# Minibinder design against an ArsR/SmtB family metalloregulator

This site asks a binder to cover a largely hydrophobic surface, rich in leucine, methionine and aromatic side chains, while accommodating the polar groups scattered through it. The target is an ArsR/SmtB family metalloregulatory transcription factor from the Terrabacteria group, possibly just one domain of it. All structures and outcomes here are model predictions, not experimental results.

Target sequence: MLPLYLKVMKALGDTSRVRILKMLEHKGELCVCDMINVLALSQPTVSNHLALLKEADLLKDRKEGRWVYYSLNRSANVYGKTLLGQLQEWMNDEPVFIEDRRRLDQMDDSGCALDEEKR

Starting binder, 76 residues: GEEEILAIAREFAEAAKDMDLELYKLLYRSLKKVYEVMVEESKGGKATEANKKELKVIKAILEILKEKIEENERNQ

Backbone model:
């Protein structure tokens, strides 16, 4: 349990990873390209952040065709579960998280791959 | 022993050194809830050696987080 606790705490040591967790708390599930768009970071950088969060047992993924979707792992170990349970009410008035939520809401009808099919 | 606990706590402190005040508060509150649950479970008289060590590490980390929160509040 101790090594996993340290992974959870280390995973929060980066602003981009905290933003990812808050975005997923807001939307439930996102594809990688949605997160790249909002974060304005390179794909390798976002993928590394997601790998670190998944290694800390904070995220689940699922593959659908060529797309990978991520969501919060609310069935995580006690350290992760307790932390994720507190994100909903944490710092919702912070400008960066407000803007992240605004950007995500604008993308609902024009997400990465879902709206590009056959239109 | 105590040396191992301190080494783990120092690893956490290094990883957390650049976190902002609100993140320290989130981590403190979250870990304190975990600590309280584990202490309550230990009152059943079923504490293992691993559980005792984990509680000591958690307490050391909580003290580090509390110190960082107090330091940041004094410097504001």
């Amino acid at each position: 349990m101790l090594p996993l606790y340290l992974k959870v705490m280390k995973a929060l040591g980066d602003t981009s990873r905290v933003r990812i967790l808050k975005m997923l708390e807001h939307k439930g599930e996102l594809c990688v390209c949605d997160m790249i768009n909002v974060l304005a970071l390179s794909q390798p950088t976002v993928s590394n952040h997601l790998a670190l969060l998944k290694e800390a047992d904070l995220l689940k993924d699922r593959k659908e065709g060529r797309w990978v979707y991520y969501s919060l792992n609310r069935s995580a170990n006690v350290y992760g579960k307790t932390l994720l349970g507190q994100l909903q009410e944490w710092m919702n008035d912070e400008p960066v998280f407000i803007e992240d939520r605004r950007r995500l809401d604008q993308m609902d009808d024009s997400g990465c791959a879902l709206d590009e099919e056959k239109r | 022993g105590e040396e191992e606990i301190l080494a783990i706590a120092r690893e956490f402190a290094e990883a957390a050194k650049d976190m902002d005040l609100e993140l320290y508060k989130l981590l403190y509150r979250s870990l304190k809830k975990v600590y309280e649950v584990m202490v309550e479970e230990s009152k059943g008289g079923k504490a293992t050696e691993a559980n005792k060590k984990e509680l000591k590490v958690i307490k050391a980390i909580l003290e580090i987080l509390k110190e960082k929160i107090e330091e940041n509040e004094r410097n504001q």

The binder's first helix meets target Leu6, Met9 and Lys10. Its second runs from target Trp90 to Val78, and its third lies against target Leu2, Tyr5 and Tyr79. Each trial alters the binder and is compared with the current lead, initially the starting design.

## Trial 1: M38K

Met38, in helix 2, has no steady target contact. With lysine there, the modelled interaction gets stronger, and the variant becomes the current lead. Lys38 packs against target Tyr79, probably laying its aliphatic stem on the ring while its charge stays solvated.

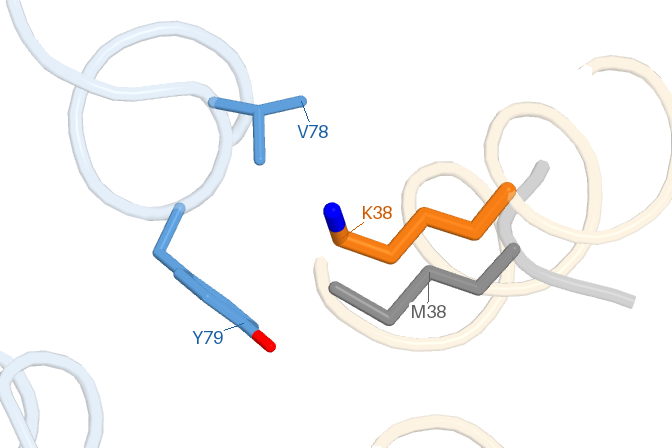
M38K beside target Val78 and Tyr79, with the old side chain gray, the new one orange and target residues blue. Each close-up shows one of several predicted models, with close polar atoms joined by dashes; the text counts only contacts that most of the models share.

## Trial 2: R29Q, S30M, L31M

In helix 2, Arg29 hydrogen-bonds to target Gln86, Ser30 to the backbone of target Leu83, and Leu31 touches target Tyr5 and Tyr79. Together the substitutions are predicted to be harmful and are dropped. Met30 reaches target Val8, but both hydrogen bonds disappear and Met31 leaves Tyr5. Any of these losses could be responsible.

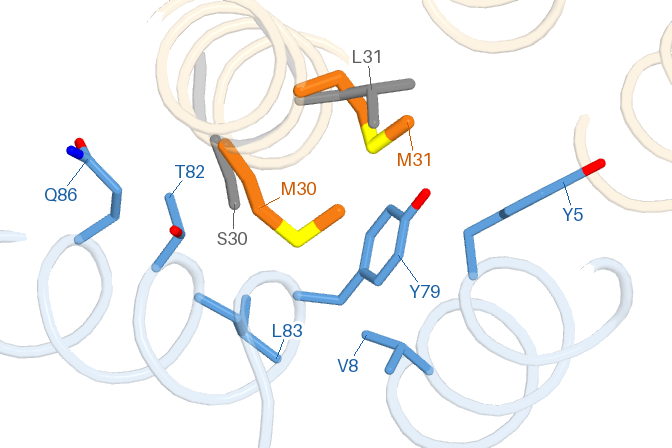
S30M and L31M with target Tyr5, Val8, Tyr79, Thr82, Leu83 and Gln86.

## Trial 3: V34L

Val34, in helix 2, nestles among target Val78, Tyr79 and Thr82. Leucine makes the modelled interaction much weaker and is rejected. It trades Thr82 for target Tyr5, and contacts rearrange as far away as helix 1. The longer side chain probably overfills a snug space.

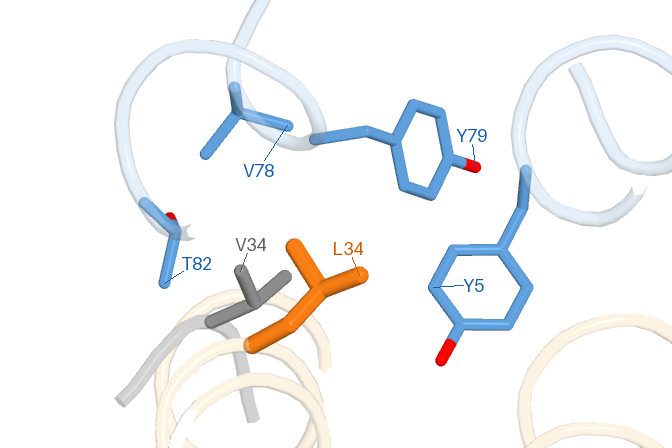
V34L among target Tyr5, Val78, Tyr79 and Thr82.

## Trial 4: L27A

Leu27, in helix 2, rests on target Met9. Trimming it is predicted to be harmless but no help, so the current lead stands. Alanine still touches Met9, suggesting that leucine's extra bulk adds little.

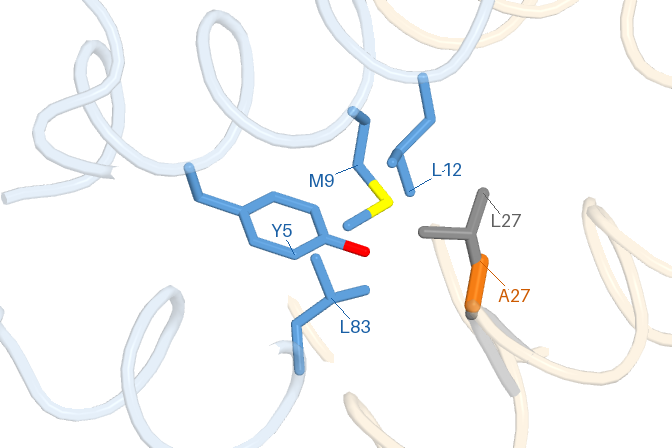
L27A near target Tyr5, Met9, Leu12 and Leu83.

## Trial 5: E22H

Glu22, in helix 2, touches target Trp90 and Met91 and forms a backbone hydrogen bond with Trp90. Histidine leaves the modelled interaction about the same and is not adopted. These contacts all survive, so they apparently do not need an acidic side chain.

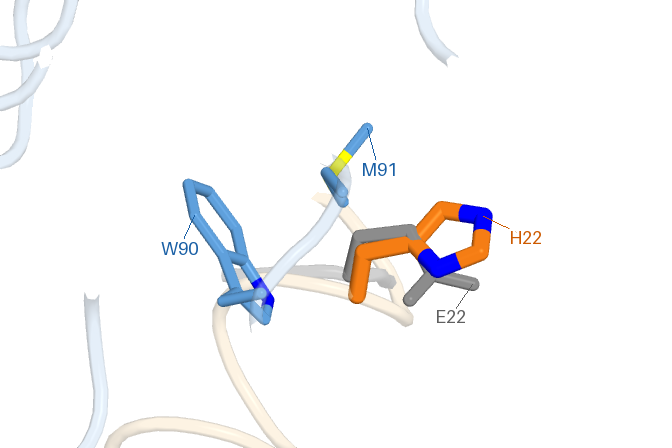
E22H beside target Trp90 and Met91.

## Trial 6: L27R

Arginine replaces the leucine resting on target Met9. The substitution is predicted to be very harmful and is discarded. Arg27 touches target Met9 and Leu12, but the binder shifts and Glu22 loses its hold on target Trp90. This nonpolar patch accepts alanine but probably cannot house a long, charged group.

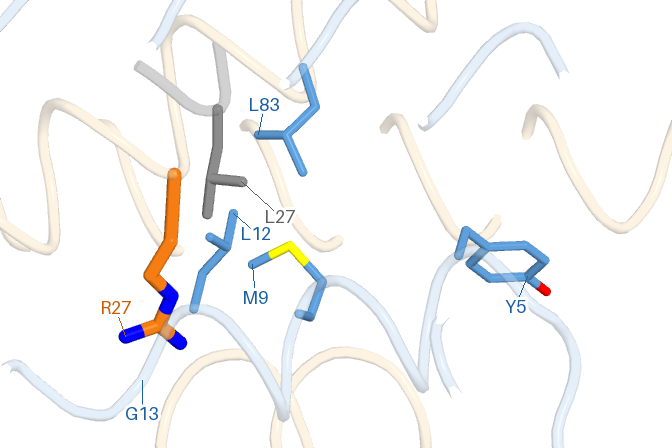
L27R with target Tyr5, Met9, Leu12, Gly13 and Leu83.

## Trial 7: I58T

Ile58, in helix 3, leans on target Tyr79. With threonine the modelled interaction gets weaker, so isoleucine stays. Thr58 only grazes the ring, probably being too small and polar to cover it, and helix 1 also loses contacts.

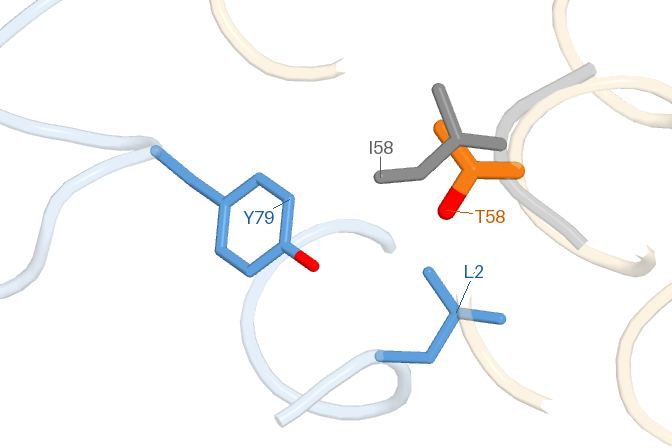
I58T near target Leu2 and Tyr79.

## Trial 8: E11K, M19E, S30E, V34I

Glu11 in helix 1 touches target Leu2 and Leu6, and Met19 in a loop touches target Met9. Ser30 bonds to the target's Leu83 backbone, and Val34 sits against target Val78, Tyr79 and Thr82. The set is predicted to be severely harmful and is dropped. No reliable binding arrangement emerges. New charges beside nonpolar residues are plausible causes, but none is isolated.

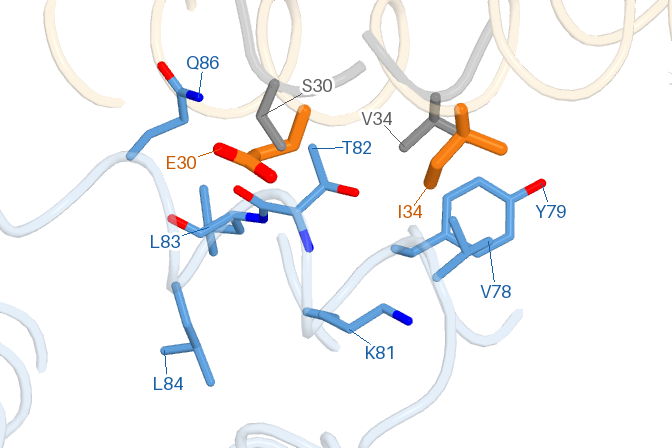
V34I and S30E laid onto the earlier design's pose, near target Val78, Tyr79, Thr82, Leu83 and Gln86.

## Trial 9: M19F, E22I, S30Q, E54I

Met19 touches target Met9, while Glu22, Ser30 and helix 3's Glu54 hydrogen-bond to target Trp90, Leu83 and Tyr79 respectively. The modelled interaction gets far weaker, and the current lead stays. The binder cannot be placed with confidence. Crowding at position 30 or losing the Glu54 bond might contribute.

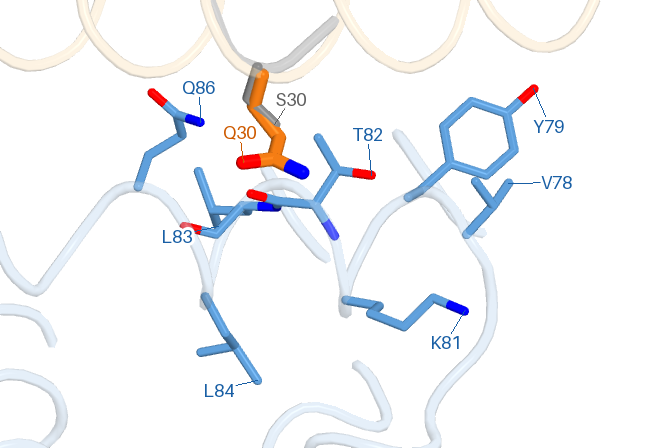
S30Q laid onto the earlier design's pose, near target Tyr79, Thr82, Leu83 and Gln86.

## Trial 10: M19F, E54D, I58K, L65F

Met19 touches target Met9, Glu54 and Ile58 engage target Tyr79, and Leu65 in helix 3 brushes target Tyr5. This combination is predicted to be very harmful and is rejected. Its placement is too uncertain to read contacts from, though altering both residues beside Tyr79 is a possible cause.

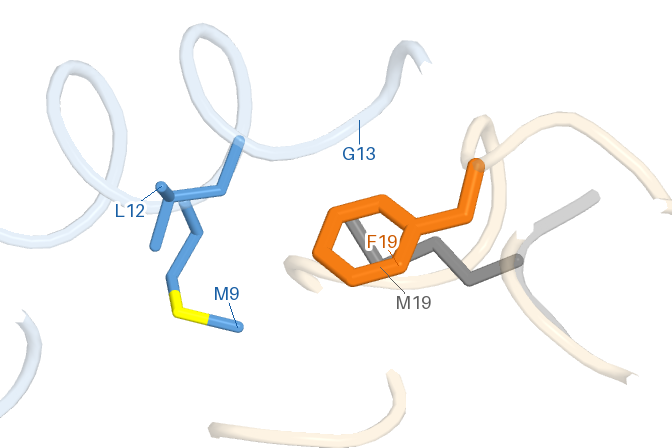
M19F near target Met9, Leu12 and Gly13.

## Trial 11: E54V

Glu54, hydrogen-bonded to target Tyr79, now changes alone. Valine weakens the modelled interaction and is not kept. It cannot accept a hydrogen bond from the tyrosine hydroxyl, and binder Ile58 also loses the ring, suggesting that the bond helps seat helix 3.

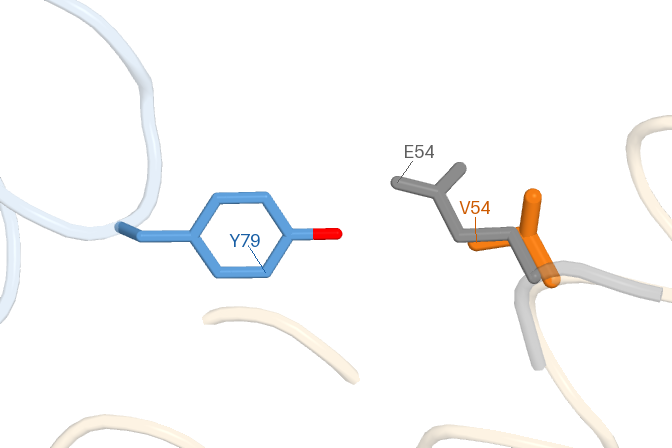
E54V beside target Tyr79.

## Trial 12: E54M

Methionine replaces the same Tyr79-bonded glutamate. It is predicted to be harmful, so Glu54 remains. Met54 touches target Met1 instead, while binder Lys38 and Ile58 both lose Tyr79. Length apparently cannot substitute for the carboxylate.

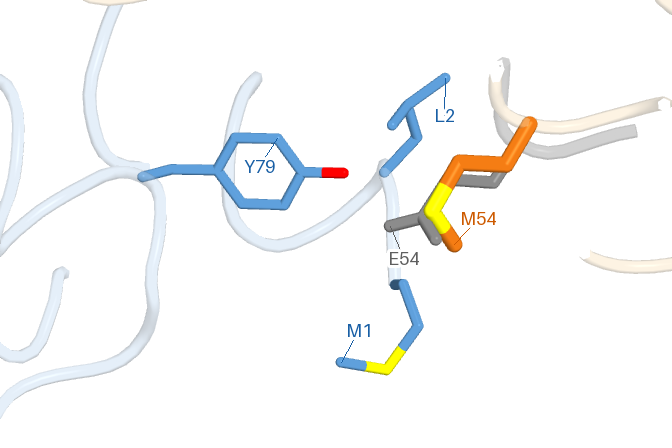
E54M with target Met1, Leu2 and Tyr79.

## Trial 13: V37I

Val37, in helix 2, makes no lasting target contact. The modelled interaction gets stronger with isoleucine, which joins the current lead. Ile37 reaches target Val78, so the added carbon probably closes a small hydrophobic gap.

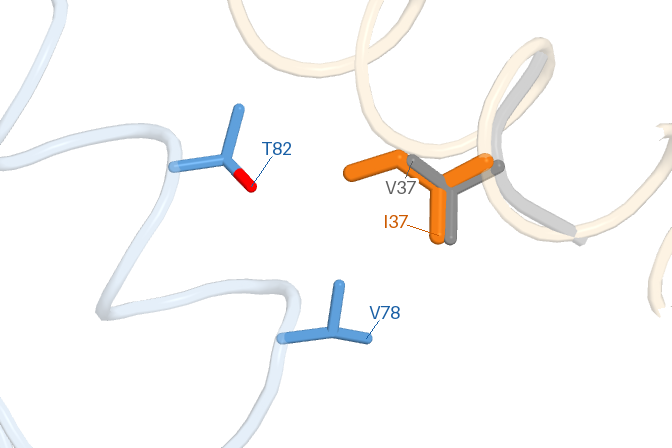
V37I near target Val78 and Thr82.

## Trial 14: D18N

Asp18 lies in a loop, without steady target contact. Asparagine is predicted to be neutral and is not carried forward. It also stays clear of the target, which likely explains why removing the charge matters little.

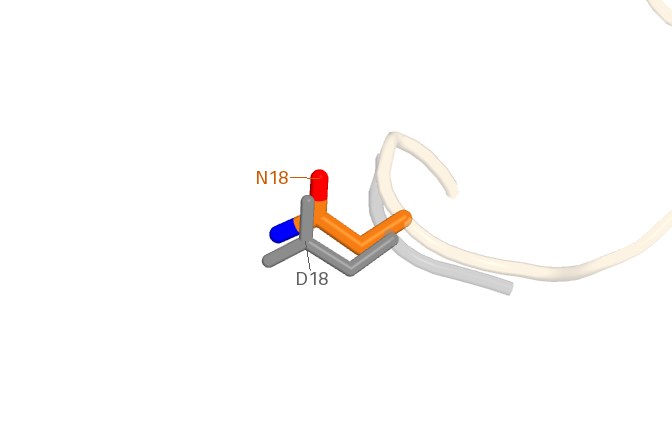
D18N, with no target residue close enough to draw.

## Trial 15: D18N, L27A, A47V

Loop residues Asp18 and Ala47 lack steady target contacts, while Leu27 touches target Met9. The trio is predicted to be harmless, with no gain, and the current lead stands. The loop positions remain out of contact and Ala27 only skims target Met9 and Leu12. A few neighbouring contacts fade at no evident cost.

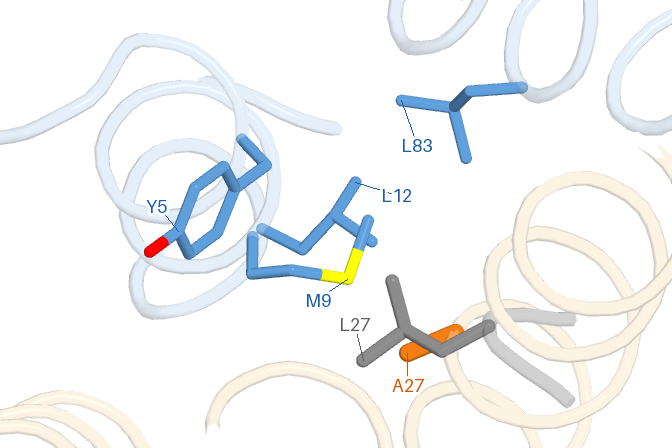
L27A with target Tyr5, Met9, Leu12 and Leu83.

## Trial 16: M19L

Met19 reaches from its loop to target Met9. Leucine leaves the modelled interaction essentially unchanged, and methionine stays. Leu19 lightly touches target Met9, Leu12 and Gly13, so close packing here seems dispensable.

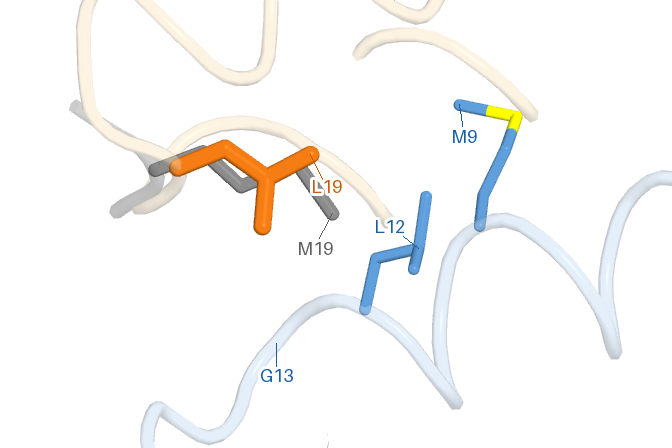
M19L near target Met9, Leu12 and Gly13.

## Trial 17: L31Y, K33E, A47V

Leu31 touches target Tyr5 and Tyr79, Lys33 in helix 2 touches target Thr82, and Ala47 has no steady partner. The set is predicted to be helpful and becomes the current lead. Tyr31 adds a hydrogen bond to the target's Tyr5 backbone, Glu33 adds one to target Gln86, and Ser30 gains one to target Thr82. These bonds may explain the improvement, though no substitution is isolated. Val47 stays out of contact.

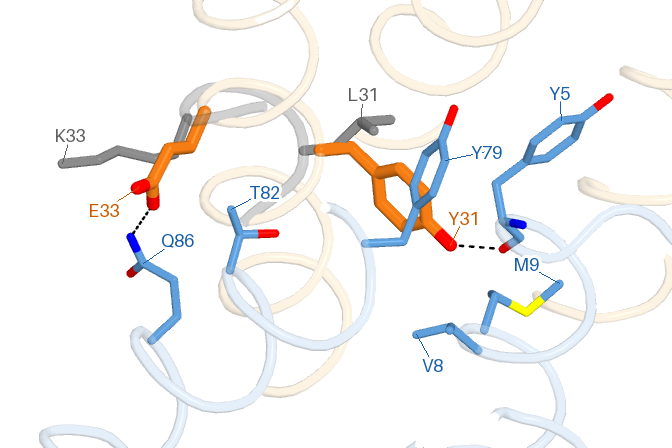
L31Y and K33E with target Tyr5, Val8, Met9, Tyr79, Thr82 and Gln86.

## Trial 18: D18N, L27A, Y31L, V57A

Asp18 has no steady contact, and Leu27 touches target Met9 and Leu12. Tyr31 bonds to the target's Tyr5 backbone, and Val57 in helix 3 rests on that tyrosine. The modelled interaction gets stronger, and all four enter the current lead. Leu31 gives up the bond but packs against target Met9 and Tyr79, Ala57 keeps Tyr5, and binder Leu23 reaches target Val18. Smaller side chains may let the helices settle better, but the contacts do not single out a cause.

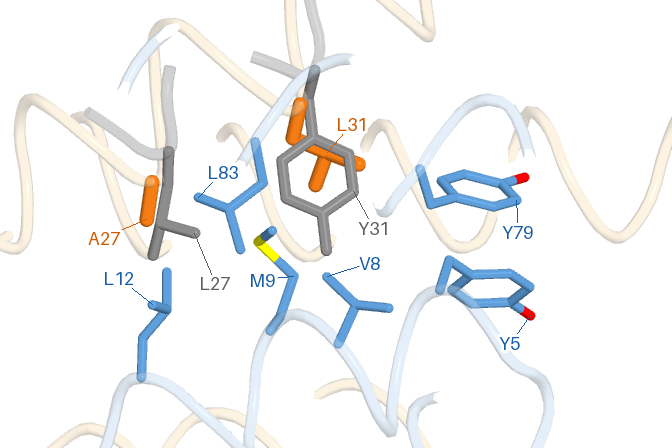
Y31L and L27A with target Tyr5, Val8, Met9, Leu12, Tyr79 and Leu83.

## Trial 19: M19W, L26M, E54W

Met19 touches target Leu12 and Gly13, Leu26 in helix 2 sits among target Leu83, Gln86, Leu87 and Trp90, and Glu54 bonds to target Tyr79. The combination is predicted to be very harmful and is discarded. Trp19 moves to target Met9, Met26 trades Gln86 for Leu12, and Trp54 touches target Pro3 instead. Binder Glu22 also loses Trp90. Added bulk and lost hydrogen bonds probably share the blame.

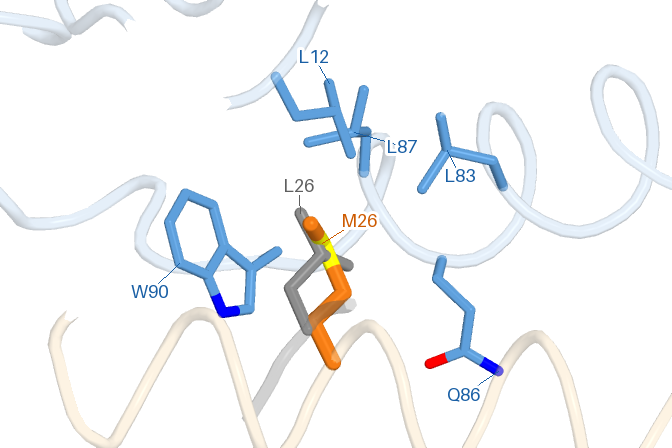
L26M among target Leu12, Leu83, Gln86, Leu87 and Trp90.

## The final design

The best design comes from trial 18 and carries D18N, L27A, K33E, V37I, M38K, A47V and V57A. Its interface is modelled with confidence, and its predicted interaction is much stronger than the starting design's.

Final sequence: GEEEILAIAREFAEAAKNMDLELYKLAYRSLKEVYEIKVEESKGGKVTEANKKELKAIKAILEILKEKIEENERNQ

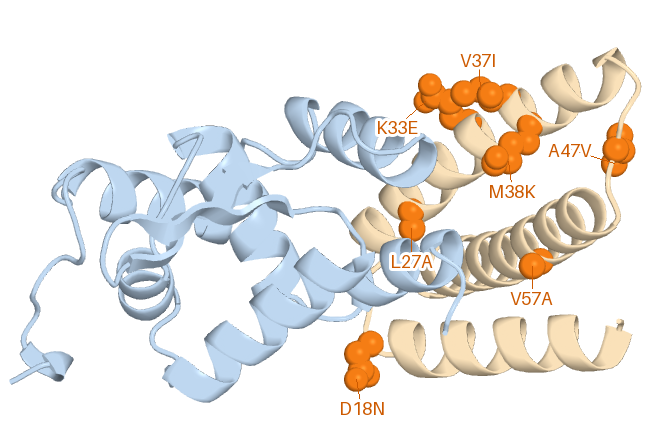
The final complex, with the target pale blue, the binder pale orange and side chains that differ from the start as orange spheres.

## What the predictions favor

Helix 2 carries much of the interface. The predictions favor compact Val34 against target Val78, Tyr79 and Thr82, with Ile37 and Lys38 extending the coverage. Leu26 and Leu31 supply hydrophobic packing, while Ser30 and Glu33 hydrogen-bond to target Leu83 and Gln86, although none of these four is tested alone. In helix 3, target Tyr79 favors a hydrogen-bonding glutamate at position 54 and a substantial nonpolar side chain at 58. Helix 1 adds Phe12 against target Leu6 and Met9, and a salt bridge from Glu11 to target Lys10.

Binder positions 18, 19, 22 and 27 tolerate some variation. The predictions argue against arginine at 27, leucine at 34, threonine at 58 and nonpolar residues at 54. Enlarging Ser30 also looks risky, though that evidence comes only from combined substitutions.